User: I have a nanobody designed against the hypervirulence associated TUDOR domain-containing protein from Cheoctovirus.

The target, possibly a single domain: MSKFKVGDTVIVEASYNESRWGGRKSWEDKVARVGRKYLYLHGDGRKAFDVETGVQKTEYSGSARTVWTPEDWRASQHRKAVAEAIP

The starting binder: QVQLVESGGGLVQAGDSLRLSCAASGRSFSDLILGWFRQAPGKERERVASIFPGDGSTDYADSVKGRFTISRDNAKRTLYLQMNTLKPEDTAVYYCAALLDRYTEYWGQGTQVTVSS

How does it sit?

Model: All structures and outcomes here are computed, with nothing measured experimentally. Numbering runs sequentially along each chain, without an antibody scheme.

The binder surrounds target Trp21 with Ile33 from CDR1, Ser50 and Phe52 from CDR2, Ala97 and Leu99 from CDR3, and framework residues Phe37 and Arg47. CDR3 also reaches target Tyr16 and the loop from Tyr60 to Gly62. Binder Asp55 and Glu105 form salt bridges with target Arg24 and Arg20, respectively.

User: Binder Ser50 rests against target Trp21 and hydrogen-bonds to its backbone. Does binding get worse or better with S50W?

Model: Worse, the predictions suggest. No reliable pose emerges. Tryptophan probably crowds this spot while removing the hydroxyl that bonds to the target.

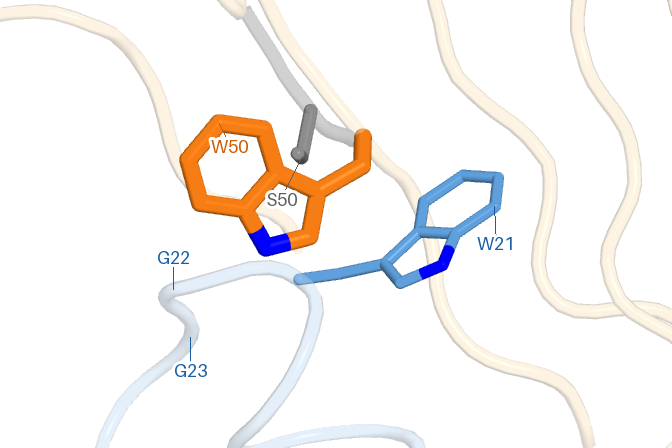
S50W beside target Trp21, Gly22 and Gly23, with the old side chain gray, the new one orange and target residues blue. Here and below, any dashes link polar atoms that lie close in one sampled model; the text counts only contacts that most of the models share.

User: Binder Leu99 touches target Asn17, Arg20 and Trp21. Would you expect L99W to help engagement?

Model: No, it is expected to hinder it. The binder cannot be placed with confidence, perhaps because an indole is too bulky against this helix.

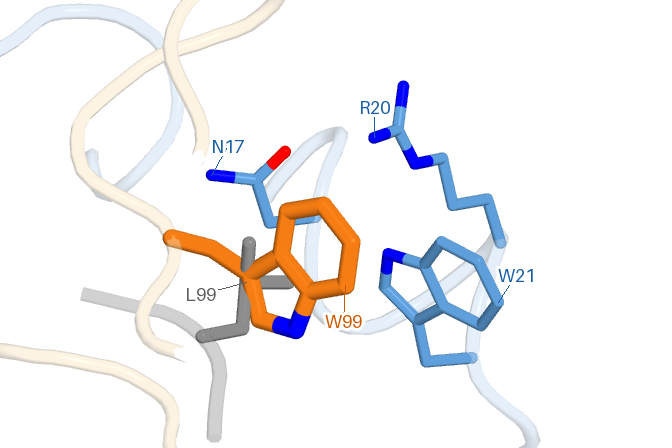
L99W with target Asn17, Arg20 and Trp21.

User: Binder Ala98 only grazes target Trp21. Does A98F weaken or strengthen the grip?

Model: It weakens the predicted grip, leaving the pose uncertain. A large ring may disturb the base of CDR3.

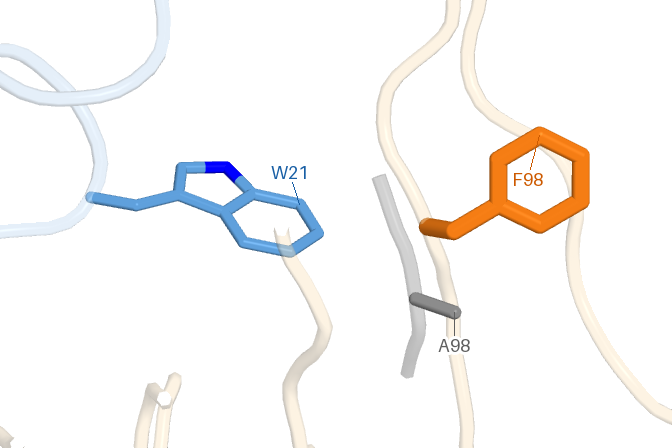
A98F with target Trp21.

User: Binder Leu34 also hardly meets target Trp21. Is binding worse or better with L34T?

Model: Most likely neither, as modelled. Threonine stays just as marginal, though binder Asp101 gains a backbone hydrogen bond to target Arg20. The starting design remains the running best.

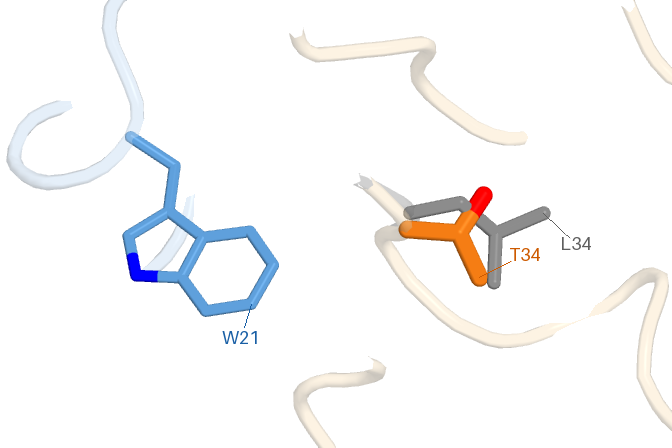
L34T with target Trp21.

User: Would L99Y help, replacing the leucine against target Asn17, Arg20 and Trp21?

Model: No, predicted engagement suffers, and no dependable pose appears. Together with the tryptophan result, this suggests too little room for large aromatics.

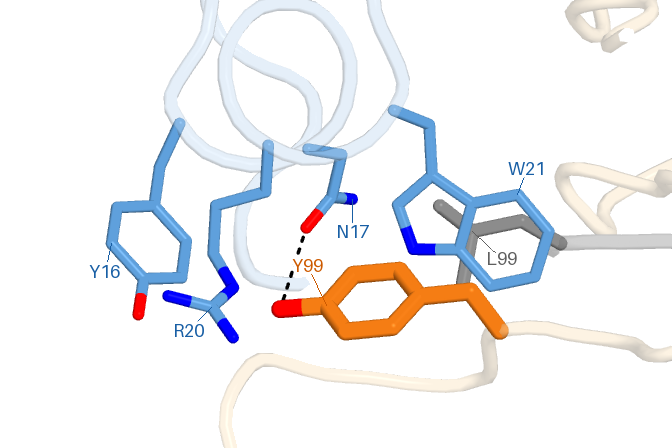
L99Y with target Tyr16, Asn17, Arg20 and Trp21.

User: Binder Asp55 and Glu105 pair with target arginines, Leu99 meets the helix, and Asp101 touches target Tyr60 and Ser61. Do D55P, L99S, D101F and E105F together weaken or strengthen the grip?

Model: They weaken it in the prediction, with no clear placement. Removing two salt bridges is a plausible cause, but no single change can be blamed.

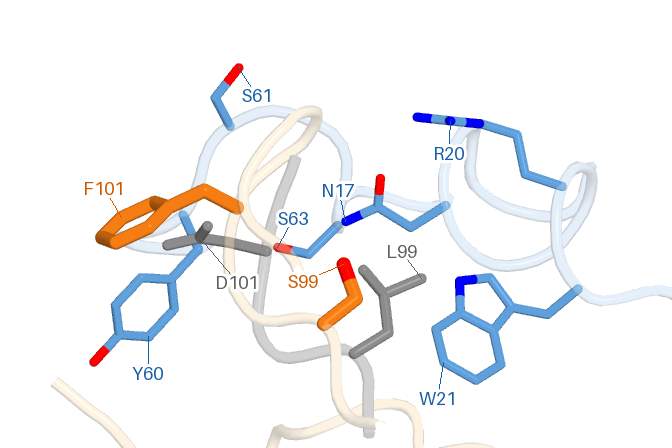
D101F and L99S with target Asn17, Arg20, Trp21, Tyr60 and Ser61.

User: Binder Ile33 lies against target Asn17, Glu18 and Trp21. Does I33T make binding worse or better?

Model: Better, by prediction, and this becomes the running best. Threonine keeps the Asn17 and Trp21 contacts. Binder Ser28 and Asp31 gain hydrogen bonds involving target Glu59, Tyr60 and Ser63, while binder Arg102 loses some contact with target Ser61. A smaller, polar residue may let CDR1 settle closer.

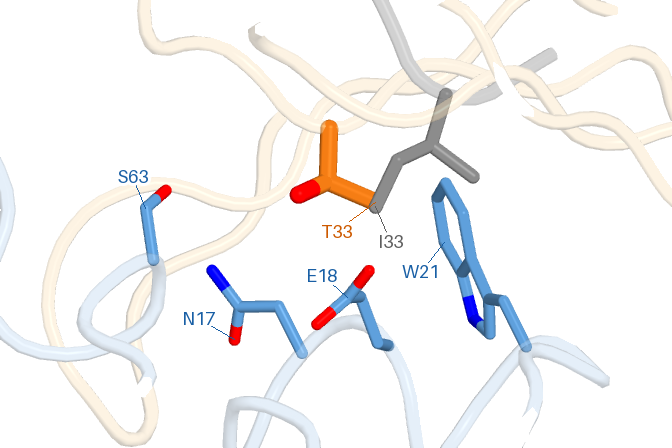
I33T with target Asn17, Glu18, Trp21 and Ser63.

User: Now binder Ser28 bonds to target Glu59 and Tyr60, Phe52 covers target Glu18 and Trp21 through Gly23, Leu100 meets target Asn17, Tyr60 and Gly62, and Tyr103 touches target Tyr16. Would S28R, F52Q, L100I and Y103D help?

Model: No, they are expected to hinder engagement severely. The pose is unresolved. Losing two aromatic surfaces could explain it, though the effects cannot be separated.

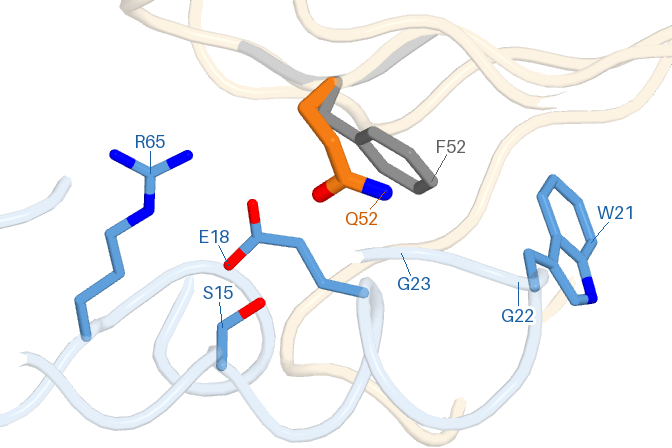
F52Q overlaid on the earlier pose, with target Glu18, Trp21, Gly22 and Gly23.

User: Does S50D, replacing the serine bonded to target Trp21, weaken or strengthen the grip?

Model: It greatly weakens the modelled grip, with no trustworthy pose. Aspartate probably buries a charge and cannot donate serine's hydrogen bond. Both replacements point toward a small, neutral residue here.

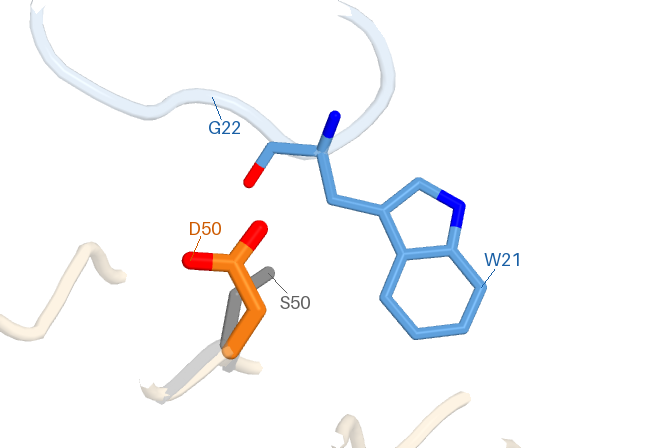
S50D overlaid on the earlier pose, with target Trp21 and Gly22.

User: Binder Gly35 just brushes target Trp21. Is binding worse or better with G35N?

Model: Much worse, as computed. Placement becomes unreliable, possibly because the added side chain takes space that the target's indole needs.

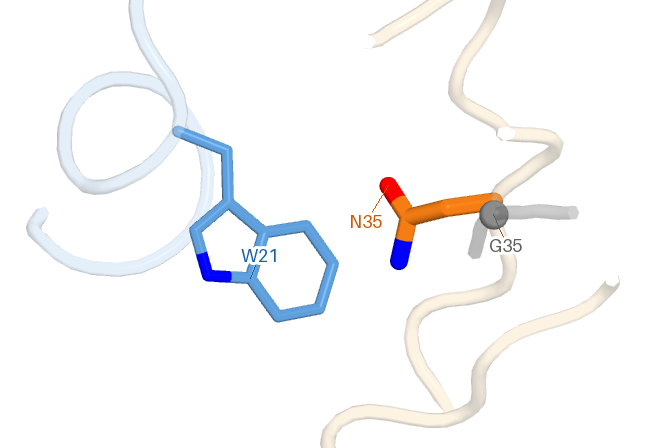
G35N with target Trp21.

User: Binder Tyr103 leans on target Tyr16. Would you expect Y103F to help?

Model: No, predicted engagement seems unaffected, so tyrosine stays. Phenylalanine scarcely reaches Tyr16, suggesting that neither this contact nor the hydroxyl matters much.

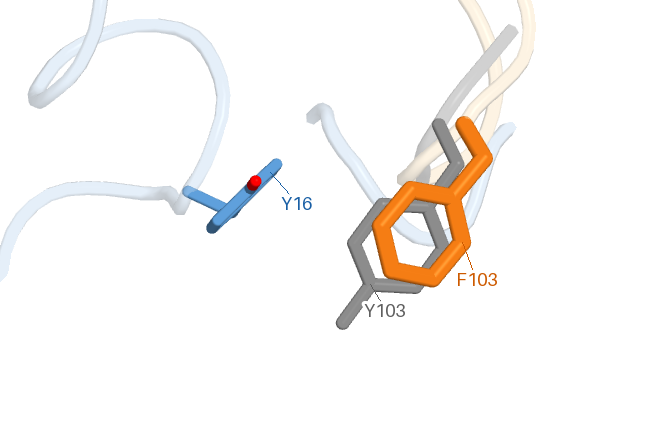
Y103F with target Tyr16.

User: Binder Arg102 lies against target Tyr16, and its backbone bonds to target Ser61. Does R102L weaken or strengthen the grip?

Model: It sharply weakens the expected grip, and no convincing pose remains. Shorter, branched leucine may fail to reproduce arginine's fit against the aromatic ring.

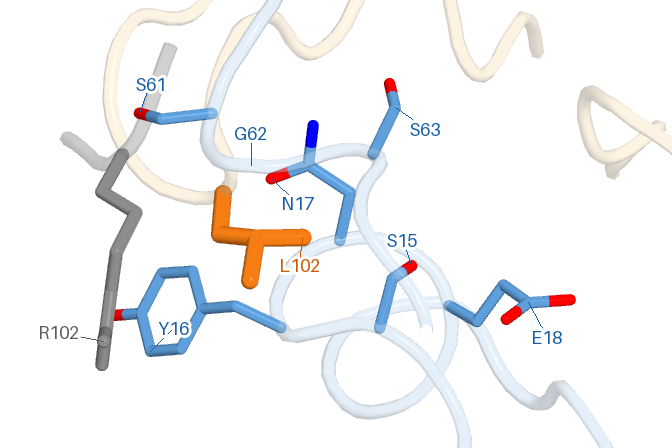
R102L overlaid on the earlier pose, with target Tyr16, Asn17, Ser61 and Gly62.

User: Binder Ser28 hydrogen-bonds to target Glu59 and, through its backbone, Tyr60. Is S28N worse or better for binding?

Model: Worse, the prediction says. Asparagine keeps the Glu59 bond and touches both residues, but the backbone bond to Tyr60 passes to binder Arg27. Binder Phe52 loses target Gly22, and Arg102 its bond to target Ser61, so the larger residue may strain the wider fit.

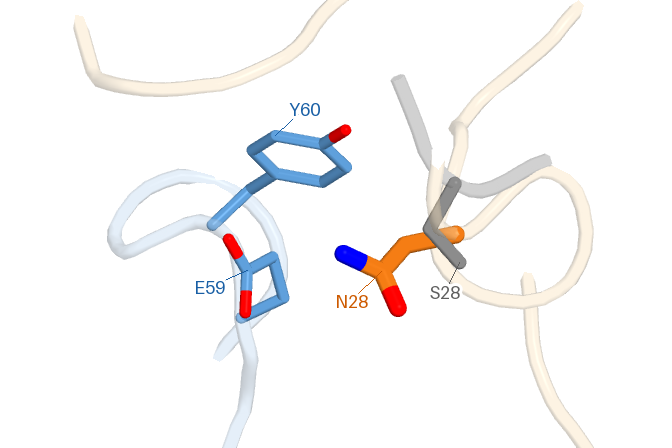
S28N with target Glu59 and Tyr60.

User: Binder Arg27 rests on target Tyr60. Would R27D help engagement?

Model: No, it is predicted to hinder it badly, leaving no credible pose. Aspartate offers the ring less surface and may be repelled by target Glu59.

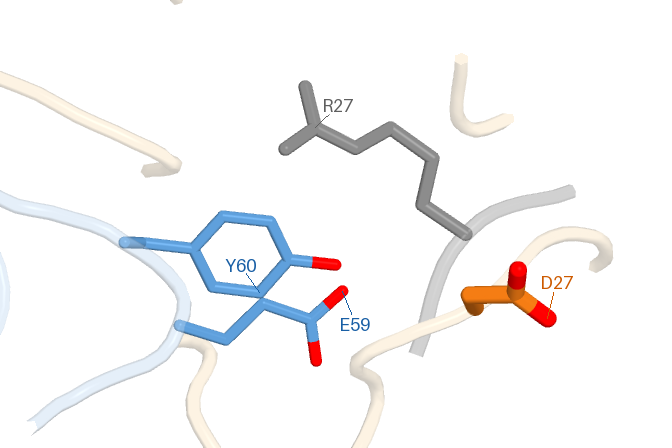
R27D overlaid on the earlier pose, with target Glu59 and Tyr60.

User: Binder Leu32 and Leu100 touch target Tyr60, with Leu100 also bonding to target Asn17 and Gly62. Leu99 meets the helix, and Glu105 pairs with target Arg20. Do L32T, L99P, L100A and E105D weaken or strengthen the grip?

Model: They strengthen the predicted grip, and all four join I33T in the running best. Thr32 skims target Ser63, Pro99 sits against Asn17 and Trp21, Ala100 keeps the Asn17 backbone bond and Tyr60 contact, and Asp105 preserves the salt bridge. Binder Pro53 gains contact with target Glu18 and a backbone bond to target Arg65. Proline might stiffen CDR3 usefully, but the credit belongs to the group.

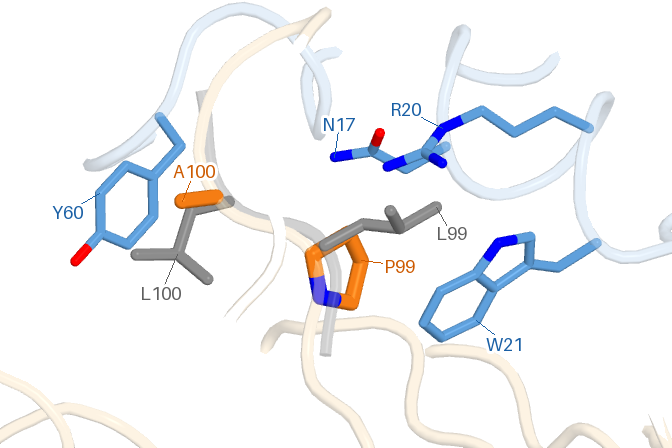
L100A and L99P with target Asn17, Arg20, Trp21 and Tyr60.

User: Binder Thr33 and Ser50 now contact target Trp21, Arg102 contacts target Tyr16, and Asp105 pairs with target Arg20. Is binding worse or better with T33V, S50D, R102Y and D105K?

Model: Far worse, as modelled, with no settled pose. S50D is already unfavorable alone, and lysine would face a positive arginine, though each change's share is unknown.

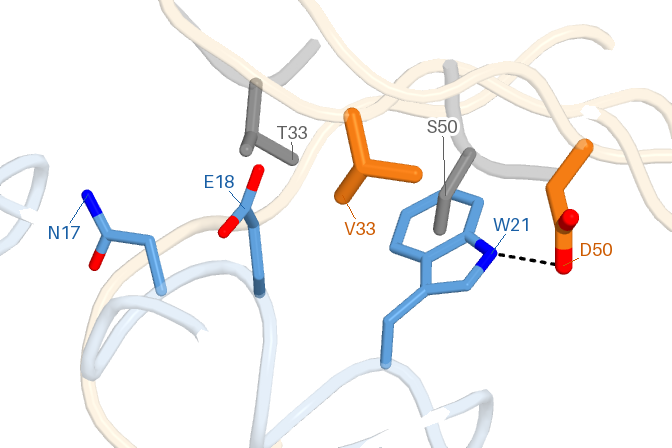
T33V and S50D with target Asn17, Glu18 and Trp21.

User: Binder Asp31 pairs with target Lys47. Ser28 grazes target Glu59, Gly54 target Asp44 and Lys47, and Asp101 target Asn17 and the Tyr60 loop. Would S28L, D31E, G54R and D101T help?

Model: No, they are expected to hinder engagement greatly. Leu28 meets target Glu59 and Tyr60, Glu31 pairs with target Arg46 and Lys47, and Thr101 stays peripheral. Arg54 touches target Trp27 but approaches positive Arg24. That repulsion may contribute, as may binder Arg27 leaving Tyr60 and the lost backbone bonds to target Arg65 and Asn17.

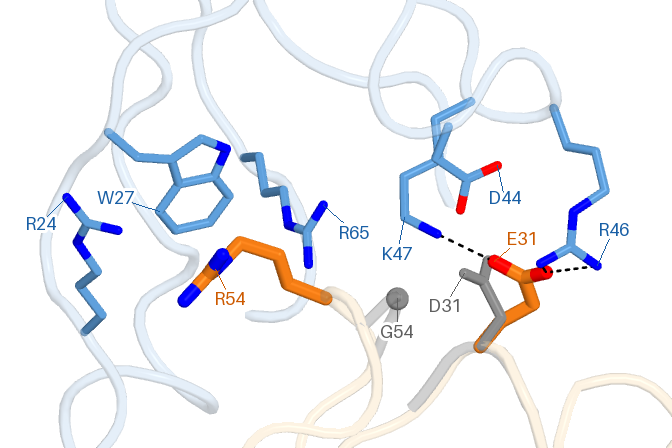
G54R and D31E, with the old binder overlaid on the new pose, near target Arg24, Trp27, Arg46 and Lys47.

User: Binder Asp55 now hardly reaches target Arg24. Does D55G weaken or strengthen the grip?

Model: It greatly strengthens the computed grip and enters the running best. Glycine makes no consistent contact, but the binder shifts. Its Ser28 gains target Asp44, and its Asp31 meets target Gly43 while nearing negative Asp29. Binder Arg27, Thr33 and Phe52 lose target Tyr60, Trp21 and Gly23, respectively. These contacts do not readily explain the gain; glycine may permit a more favorable CDR2 turn.

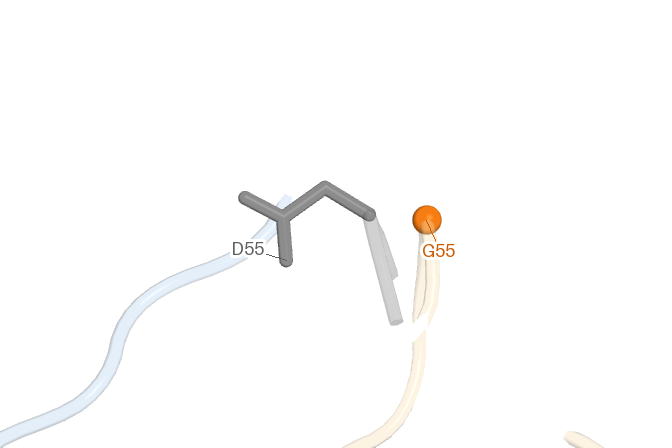
D55G, with the old binder overlaid on the new pose and no target residue near enough to draw.

User: Binder Ser28 now touches and hydrogen-bonds to target Asp44. Does binding get worse or better with S28A?

Model: Much worse, by prediction, so serine stays. The pose moves, leaving alanine just brushing target Tyr60 and binder Asp31 away from target Gly43 and Asp44. Binder Thr33, Asp101 and Arg102 gain contacts with target Trp21, Arg20 and Tyr16, respectively, without compensating. The hydroxyl probably anchors CDR1.

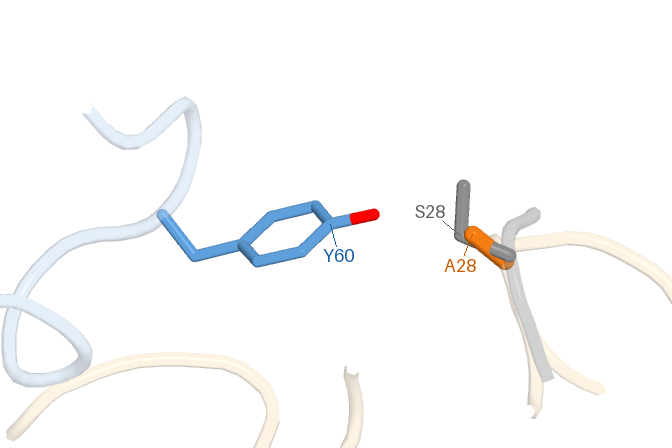
S28A, with the old binder overlaid on the new pose, near target Tyr60.

User: Which design is best overall?

Model: The one carrying L32T, I33T, D55G, L99P, L100A and E105D. It is predicted to bind far better than the start, with a confidently modelled interface.

Its sequence: QVQLVESGGGLVQAGDSLRLSCAASGRSFSDTTLGWFRQAPGKERERVASIFPGGGSTDYADSVKGRFTISRDNAKRTLYLQMNTLKPEDTAVYYCAAPADRYTDYWGQGTQVTVSS

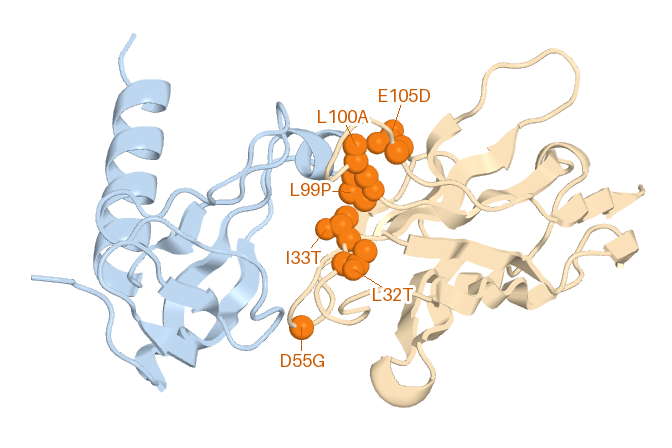
The whole final complex, with the target pale blue, the binder pale orange and side chains that differ from the start as orange spheres.

User: What does this target want from a binder?

Model: The predictions favor a snug pocket for target Trp21, lined by binder Phe37, Arg47, Ser50, Phe52, Ala97 and Pro99. They favor a small hydrogen-bond donor at binder position 50, little bulk at 35 and 98, and a compact nonpolar residue at 99. Binder Phe52 and Pro53 extend the packing to target Trp27.

Around the pocket, they favor small hydroxyl side chains, with binder Ser28 bonding to target Asp44 and Thr33 to target Glu18. Acidic binder residues supply salt bridges, Asp31 to target Lys47 and Arg65 and Asp105 to target Arg20, although neither is varied alone. The backbone of binder Ala100 bonds to target Asn17, while Arg102 and Tyr103 rest on target Tyr60. Glycine is preferred at binder position 55 even without a contact.

The predictions disfavor large aromatics at binder positions 50, 98 and 99, aspartate at 27 or 50, asparagine at 35, leucine at 102, and replacing Ser28. Above all, they favor leaving room around target Trp21, even at positions that scarcely touch it.